# Side-chain chemistry at a helical site on chorismate mutase

A surface that mixes charged and nonpolar side chains asks a binder to cover the greasy patches without stranding a charge or placing it beside another of the same sign. This site on bacterial chorismate mutase posed that problem, with leucines lying among glutamates and arginines. All structures and outcomes described here were predicted by computation, and none was measured.

Target sequence: MVQCRGIRGATTVEANTAEAIVQATRELLLALVEANGVEPDQIASIIFTTTRDLTATFPAVAARELGWIHVPLLCAHEMDVPGAPMGVVRVLMHVNTEKSPREIRHVYLRGARVLRPEFGQDLTVLTEDRRGMGGAEQ

Starting minibinder, 92 residues: SKYKIAAKIFRKLMDLVVKELLSAKDKTRLLVPVVRAILQFEGENANGFDTYKEIDKLMQELIKQGKISKKTEKYYTKNSGKVDAIEKEVNQ

In silico complex, binder last:
């Protein structure tokens, strides 16, 4: 049965330039669709956030470059929490798929690997011996 | 390292391909393995050379169909030879 699934992703950007933001975001989007076997027509929406230091362009430009012009896109700044990492682009992608929640693969590239759930307390529920079983990978 | 050189080649290929007049399907189909190769080579993973062969097949298919500009074809032809040489060197 086809259902809506959310896919999380994040990456870091080397500099506050349009080129760096778009290149890093494009890399992340392609990694997300590969990891989950997603075709562009399955994508219902994409929400992008940037940390406040990334202002040179919209990360959504990367999706337009890929020809995903039918996909609703929203860009925002991330919550400005003191001590949170800077230089980060985050993605929440919603897709129509037959995959179960446990089959979804979230993607963290470059310096954003420290944002994976297994680095924080939200993995305590699923920390035993398997990622992805009950959400350890997710 | 030589793997990092290969990664840079594919990063520039990605920048060129996004500007091509390709359908979203063709663009995504080609760029997915390109990103995979970048990540493999940046991690010094020799499986990047197997991924490169997948990319080459797709590139040759799209070139034959007239879907790739001469600028991008010239860049790819020149630099795929460098990737071949790198593979040979790391397998010694």
């Amino acid at each position: 049965m086809v259902q809506c699934r959310g896919i999380r992703g994040a990456t870091t950007v080397e500099a506050n330039t349009a080129e760096a933001i778009v290149q890093a975001t494009r890399e992340l989007l392609l990694a997300l669709v590969e990891a989950n076997g997603v075709e562009p027509d399955q994508i219902a929406s994409i929400i992008f956030t940037t940390t406040r230091d990334l202002t040179a362009t919209f990360p959504a430009v990367a999706a337009r470059e890929l020809g995903w012009i039918h996909v609703p896109l929203l860009c925002a700044h991330e919550m400005d929490v003191p001590g949170a990492p800077m230089g980060v682009v985050r993605v929440l992608m919603h897709v129509n798929t037959e995959k179960s929640p446990r089959e979804i693969r979230h993607v963290y590239l470059r310096g954003a690997r420290v944002l994976r759930p297994e680095f924080g307390q939200d993995l305590t529920v699923l920390t035993e011996d398997r990622r992805g079983m009950g959400g350890a990978e997710q | 390292s030589k793997y990092k050189i290969a990664a840079k080649i594919f990063r520039k290929l990605m920048d060129l391909v996004v500007k091509e007049l390709l359908s979203a399907k063709d663009k995504t189909r080609l760029l997915v393995p390109v990103v995979r190769a970048i990540l493999q080579f940046e991690g010094e993973n020799a499986n990047g050379f197997d991924t490169y062969k997948e990319i080459d097949k797709l590139m040759q298919e799209l070139i034959k169909q007239g879907k790739i500009s001469k600028k991008t074809e010239k860049y790819y032809t020149k630099n795929s030879g460098k990737v071949d040489a790198i593979e040979k060197e790391v397998n010694q």

Every mutation was made in the binder, and each variant was compared with the baseline, the best design up to that point.

## The first two helices and the supporting scaffold

The first variant had asparagine in place of Asp15, a helix 1 residue salt-bridged to target Arg26, and arginine in place of Leu31, which rested on target Leu30 from helix 2. It ranked far worse, and the binder could not be placed reliably. Either the lost ion pair or a charge on a nonpolar patch could have been responsible.

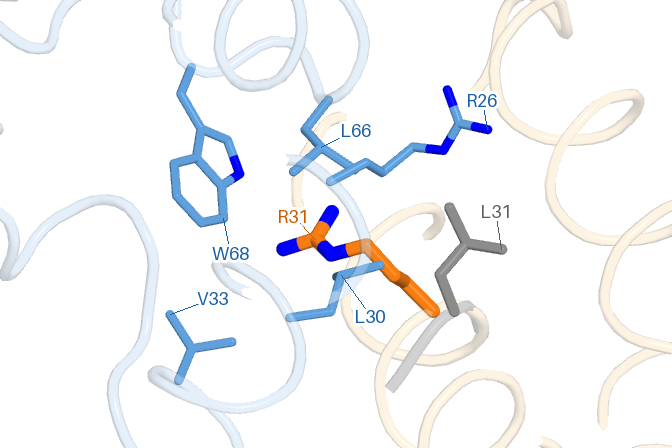
Arginine (orange) in place of Leu31 (gray), overlaid on the earlier pose, with target Leu30, Leu66 and Trp68 in blue. Only one of the repeated predictions is pictured each time, with dashes for its possible hydrogen bonds; the text counts only contacts that most of the models share.

Glutamate in place of Arg36 altered a helix 2 residue that lay against target Glu34 and formed a salt bridge with it. The modelled interaction got weaker. The new carboxylate sat close to that of Glu34, so attraction had probably become repulsion.

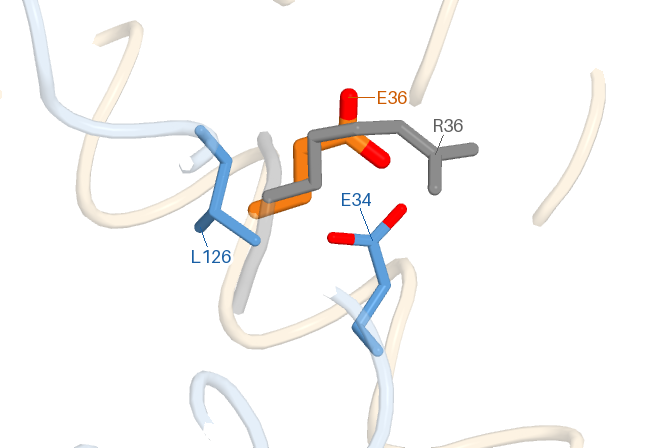
Glutamate in place of Arg36, with target Glu34 and Leu126.

Leucine in place of Lys2 changed a helix 1 position with no lasting target contact. This variant came out ahead in the prediction and became the baseline. The leucine made no lasting contact either, leaving the gain unexplained.

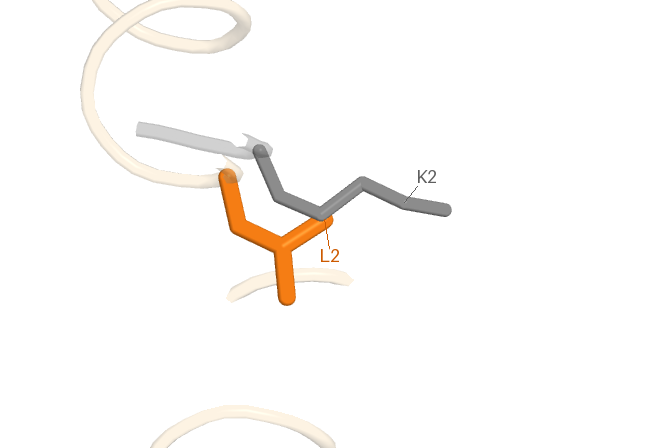
Leucine in place of Lys2, with no target residue near enough to draw.

Glycine in place of Met14, which leaned on target Arg26, came with valine in place of Thr72, a helix 4 residue outside the interface. The pair ranked better and was carried forward. Gly14 only grazed Arg26 and Val72 stayed out of contact, but binder Arg11 gained a hydrogen bond to target Gln23 and binder Val32 reached target Leu30. Less bulk may have let the helices settle differently, although neither mutation was tested alone.

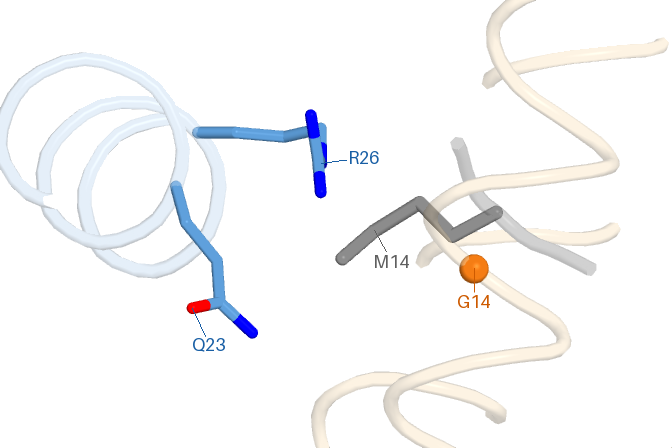
Glycine in place of Met14, with target Gln23 and Arg26.

Next came lysine in place of Arg11 and methionine in place of Val32. The arginine had hydrogen-bonded to target Gln23 and paired with Glu27, despite lying near target Arg110; the valine had touched target Leu30 and Glu34. The variant fell far behind in the prediction, with no dependable binding mode. Lysine preserved the charge, so the loss of guanidinium geometry or crowding by methionine may have mattered.

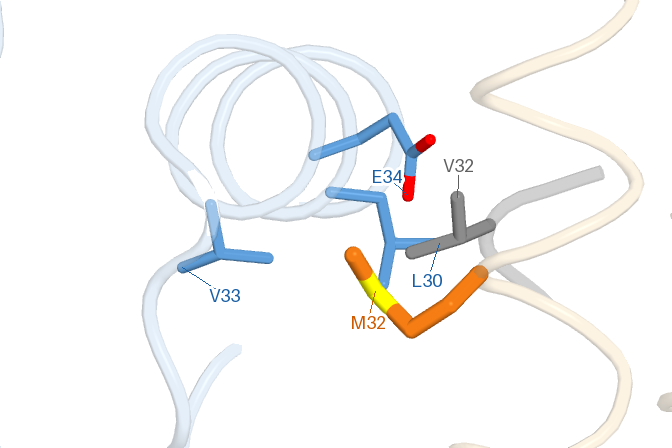
Methionine in place of Val32, with target Leu30, Val33 and Glu34.

Glutamate in place of Gln40 added a charge to helix 2 where there had been no persistent target contact. The modelled interaction became much weaker. Glu40 found no partner, yet the binder shifted and its Thr28 lost its packing against target Pro40. Longer-range repulsion from the target's acidic residues was possible, but no direct contact established a cause.

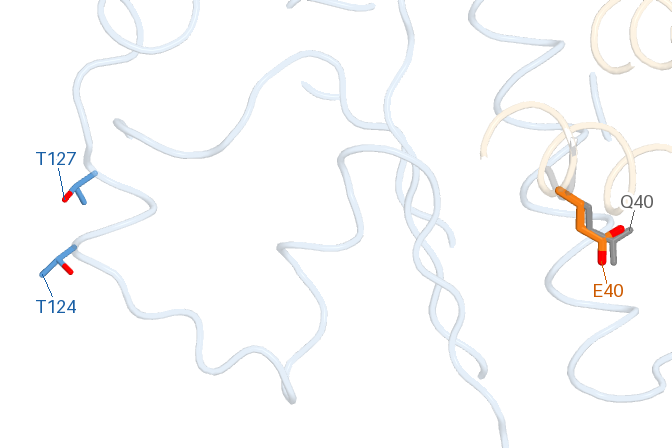
Glutamate in place of Gln40, with target Thr124 and Thr127.

Glutamate in place of Val18, which nestled against target Arg26 and Glu65, was combined with asparagine in place of Glu54, a noncontacting residue of helix 3. This design ranked far worse and had no trustworthy placement. A carboxylate beside target Glu65 was a plausible cause, though the helix 3 mutation could have contributed.

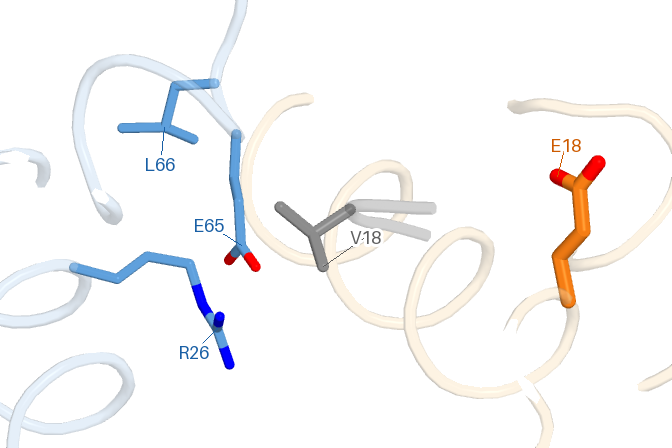
Glutamate in place of Val18, overlaid on the earlier pose, with target Arg26, Glu65 and Leu66.

## The middle and amino end of helix 2

Alanine in place of Val32 and asparagine in place of Val35 changed successive turns of helix 2. Both valines had touched target Leu30, the first also meeting Glu34 and the second Glu27. The variant came out ahead in the prediction, and both mutations entered the baseline.

Asn35 retained the valine's contacts and added a hydrogen bond to the backbone of target Glu27, while Ala32 kept only Glu34. Binder Ala24 gained target Pro40, binder Leu39 moved from target Leu109 to Glu27, and binder Glu42 drew near the like charge of Glu27. The amide's hydrogen bond, which a valine side chain cannot make, may have helped, but its effect was not isolated.

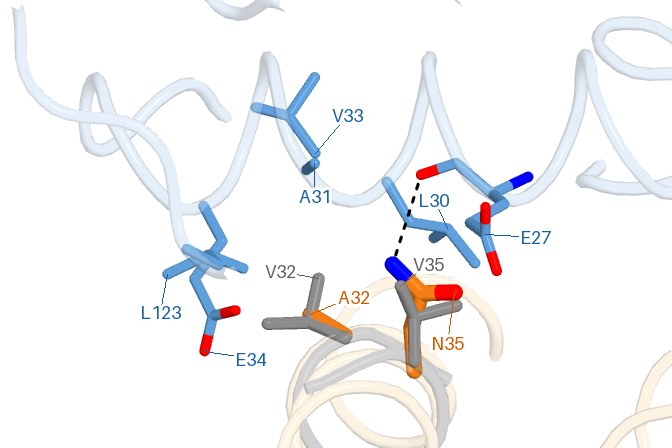
Asparagine in place of Val35 and alanine in place of Val32, with target Glu27, Leu30 and Glu34.

Proline in place of Asp15, the partner of target Arg26, accompanied asparagine in place of Lys25, which only brushed target Glu39 and Pro40. The modelled interaction weakened greatly. Asn25 remained peripheral, but the salt bridge was gone, and binder Arg11 and Ala24 lost their packing on target Gln23 and Pro40, respectively. Proline, lacking a backbone amide hydrogen, may also have distorted helix 1.

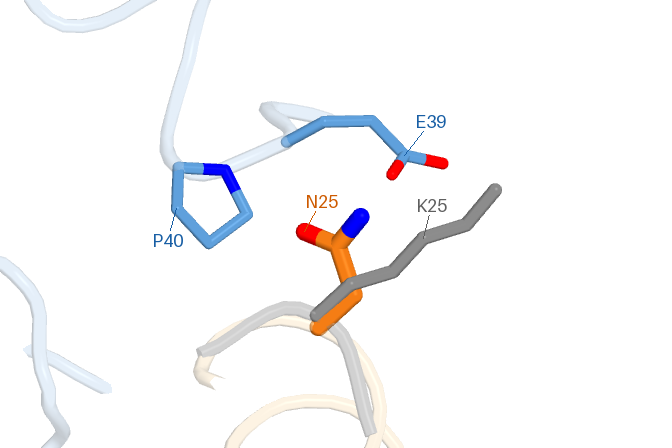
Asparagine in place of Lys25, with target Glu39 and Pro40.

Another variant carried glutamate in place of Lys27 and lysine in place of Arg36. Lys27 had hydrogen-bonded to the backbone of target Glu65 and lain along Leu66, while Arg36 had paired with target Glu34. It ranked far worse, and its position on the target was uncertain. Glutamate cannot donate that hydrogen bond, and lysine may have been an imperfect substitute for arginine.

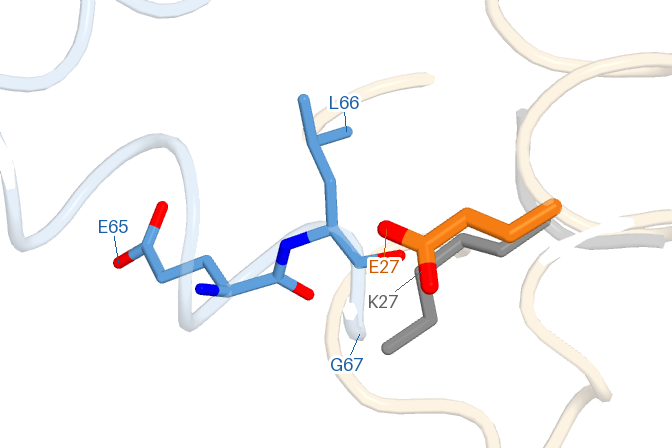
Glutamate in place of Lys27, overlaid on the earlier pose, with target Glu65, Leu66 and Gly67.

Glutamate in place of Asp15 lengthened the partner of target Arg26, while phenylalanine in place of Thr28 replaced a residue that touched target Pro40 and hydrogen-bonded to Trp68. The prediction put this variant far behind. The binder shifted, with Phe28 against target Leu30 and Val33, and Glu15 near the like charge of target Glu19, its salt bridge lost. Binder Ala24 and Ala32 also lost packing. The large ring may have pushed the helices out of register.

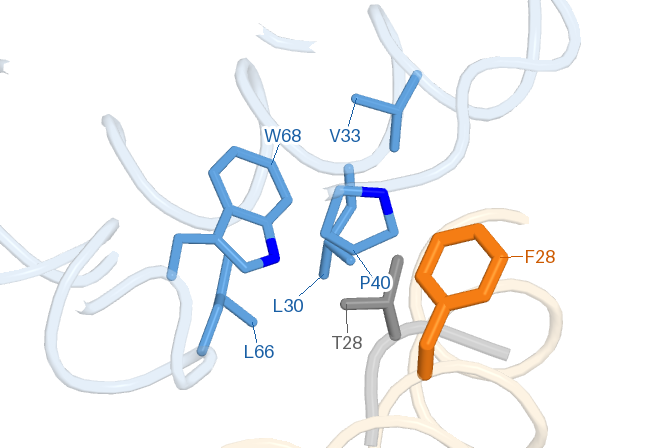
Phenylalanine in place of Thr28, with target Leu30, Val33, Pro40 and Trp68.

A broader variant combined phenylalanine in place of Lys25, tyrosine in place of Lys27, valine in place of Gln40 and glycine in place of the loop residue Asn45. Only Lys27 had made firm contacts, with target Glu65 and Leu66. The design ranked far worse, and no reliable complex emerged. Losing that lysine's backbone hydrogen bond was one possible cause among several.

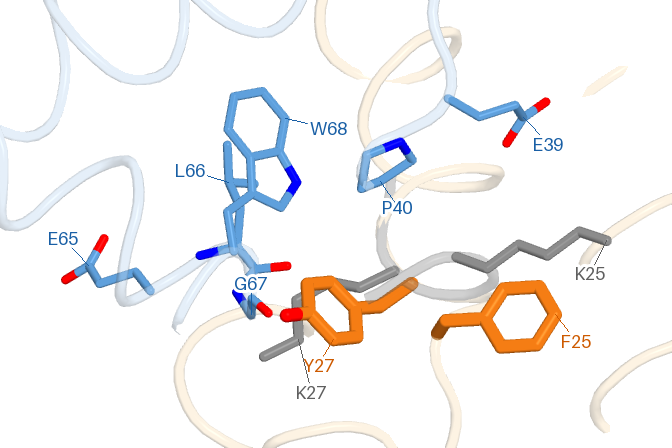
Tyrosine in place of Lys27 and phenylalanine in place of Lys25, overlaid on the earlier pose, with target Pro40, Glu65 and Leu66.

## The charged residues around the interface

Serine in place of Arg11, which by now lay against target Gln23 and near Arg110, was paired with asparagine in place of Arg36, the partner of target Glu34. A much weaker modelled interaction resulted. Ser11 had no stable contact, Asn36 scarcely reached Glu34, and binder Ala24 left target Pro40. Both replacements were probably too short, and neither could form a salt bridge.

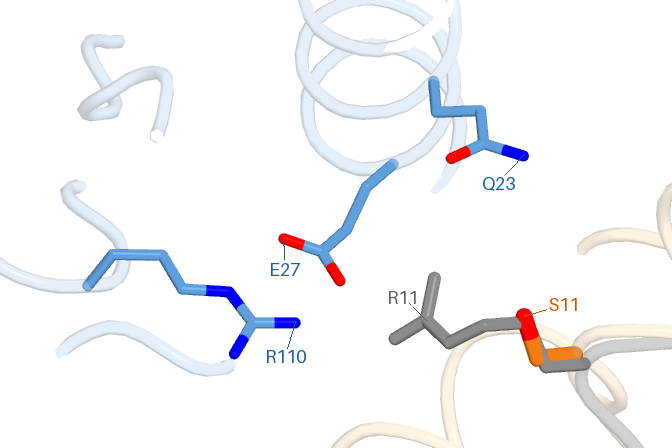
Serine in place of Arg11, with target Gln23, Glu27 and Arg110.

Leucine in place of Lys27 changed the contact with target Glu65 and Leu66, and lysine in place of Glu42 reversed a charge that paired with target Arg110 while lying near target Glu27. The variant came out far behind in the prediction, without a convincing placement. Leucine offered no side-chain donor, and Lys42 may have repelled Arg110.

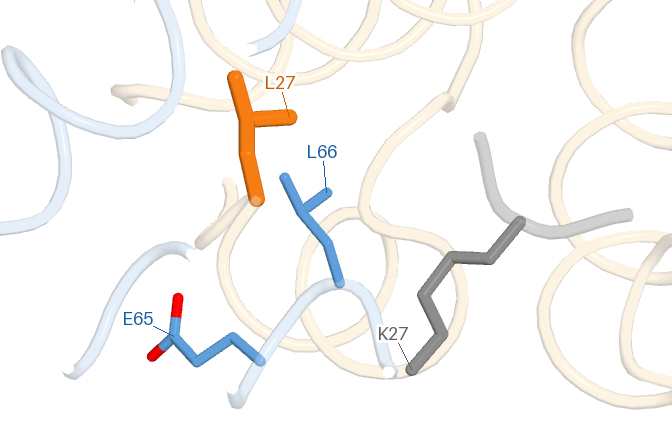
Leucine in place of Lys27, overlaid on the earlier pose, with target Glu65 and Leu66.

Leucine in place of Lys27 was also tried with tyrosine in place of Asp15, altering the links to the target's Glu65 backbone and Arg26 side chain. This combination ranked far worse and left the binding mode unresolved. Presumably, added hydrophobic surface could not replace those polar interactions.

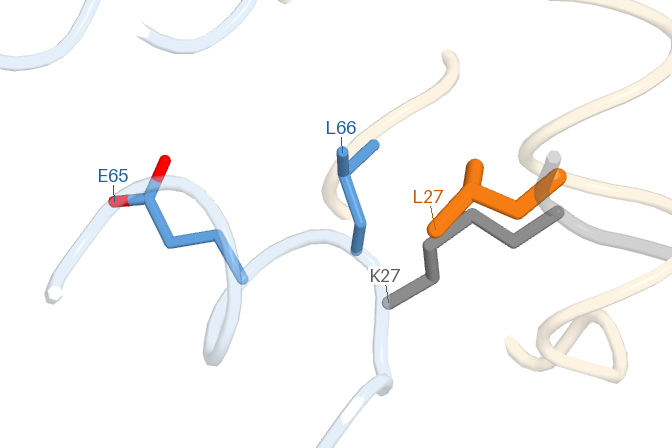
Leucine in place of Lys27, with target Glu65 and Leu66.

Glutamine in place of Arg11 and asparagine in place of Lys27 put neutral amides at the positions facing target Gln23 and target Glu65 and Leu66, respectively. The modelled interaction got far weaker. In a shifted pose, Gln11 hardly met Gln23, and Asn27 still touched Leu66 but bonded to its backbone instead of that of Glu65. This suggested that hydrogen bonding alone could not replace the original reach or charge.

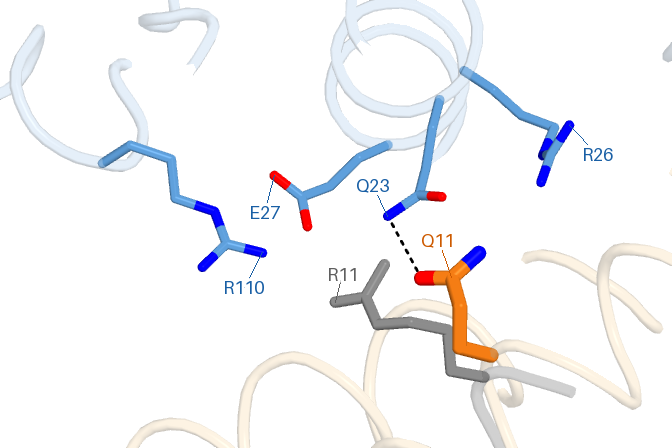
Glutamine in place of Arg11, with target Gln23, Arg26, Glu27 and Arg110.

Glutamine in place of Arg11, the neighbour of target Gln23, was then combined with glutamate in place of Arg36, the partner of target Glu34. The variant ranked far worse. Gln11 only skimmed target Gln23 and Arg26, and Glu36 again faced Glu34. Because Glu36 alone had cost less, albeit on an earlier baseline, the mutation at position 11 probably added to the loss.

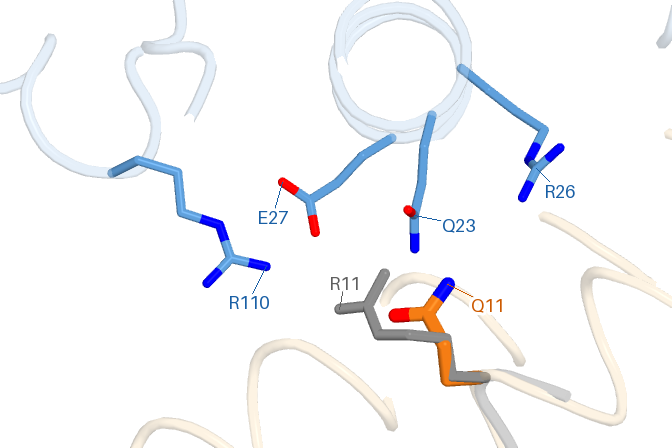
Glutamine in place of Arg11, shown with target Gln23 and Arg26.

## The carboxyl end of helix 2 and the nonpolar contacts

Alanine in place of Leu39, which rested on target Glu27, came with asparagine in place of the noncontacting Gln40. The pair came out behind in the prediction. Neither new residue held a contact, binder Arg11 lost its packing on target Gln23, and binder Glu42 parted from both target Glu27 and Arg110. A large side chain at position 39 may have helped seat this end of the helix.

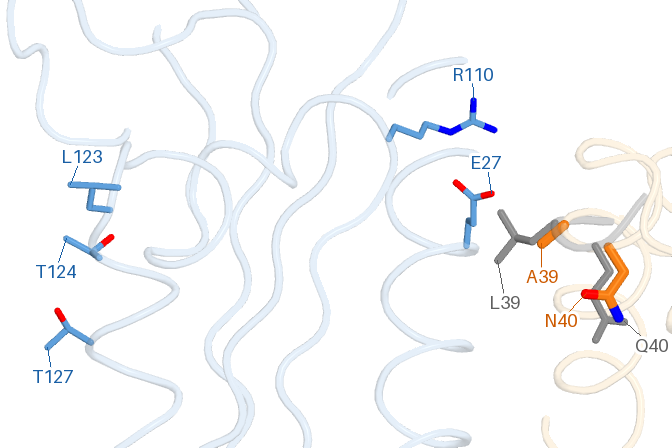
Alanine in place of Leu39 and asparagine in place of Gln40, with target Glu27, Arg110 and Leu123.

Methionine in place of Gly14 and valine in place of Ala32 restored starting residues, alongside methionine in place of Leu39 and glutamate in place of Asp84 on helix 4. Ala32 had touched target Glu34 and Leu39 target Glu27; the others had no consistent contact. The modelled interaction got stronger, and all four mutations were kept.

Met14 lay across target Arg26 and Leu30, Val32 and Met39 kept their predecessors' partners, and Glu84 stayed out of contact. Binder Arg11 lost its packing on target Gln23. Fuller nonpolar coverage may have helped, though no mutation could be credited alone, and the result cautioned against attributing the earlier gain to glycine.

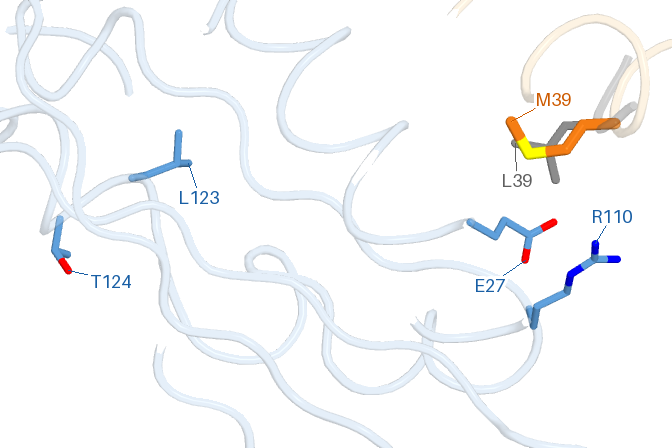
Methionine in place of Leu39, with target Glu27, Arg110 and Leu123.

## The interface as a whole

That last variant was the best overall and ranked far better than the start, with a confidently predicted interface. It differed from the starting binder by Leu2, Asn35, Met39, Val72 and Glu84.

Final sequence: SLYKIAAKIFRKLMDLVVKELLSAKDKTRLLVPVNRAIMQFEGENANGFDTYKEIDKLMQELIKQGKISKKVEKYYTKNSGKVEAIEKEVNQ

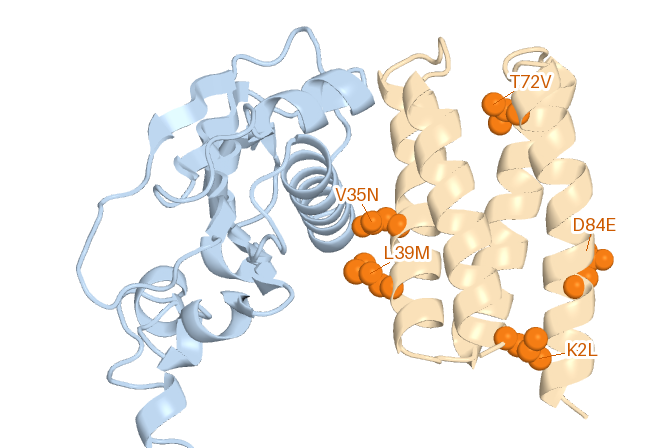
The final complex, with the target pale blue, the binder pale orange and side chains that differ from the start as orange spheres.

The predictions favored a largely nonpolar centre bordered by matched polar groups. Binder Met14, Val18 and Leu31 covered target Arg26 and Leu30, while binder Ala24, Val32 and Met39 extended the packing. Position 32 accommodated alanine or valine, and position 39 leucine or methionine. Binder Asn35 combined packing with a hydrogen bond to the backbone of target Glu27.

Around this centre, the favored binder residues were aspartate at 15 for target Arg26, lysine at 27 for the target's Glu65 backbone, threonine at 28 for target Pro40 and Trp68, arginine at 36 for target Glu34, and glutamate at 42 for target Arg110. Arginine was also preferred at 11, although its final contacts did not explain why.

The clearest things to avoid were glutamates at binder positions 36 and 40, each tested alone. On the less direct evidence of combined mutations, the predictions also disfavored charge at 18 or 31, an aromatic ring at 28, a very small side chain at 39, and every replacement tried for Arg11, Asp15 or Lys27.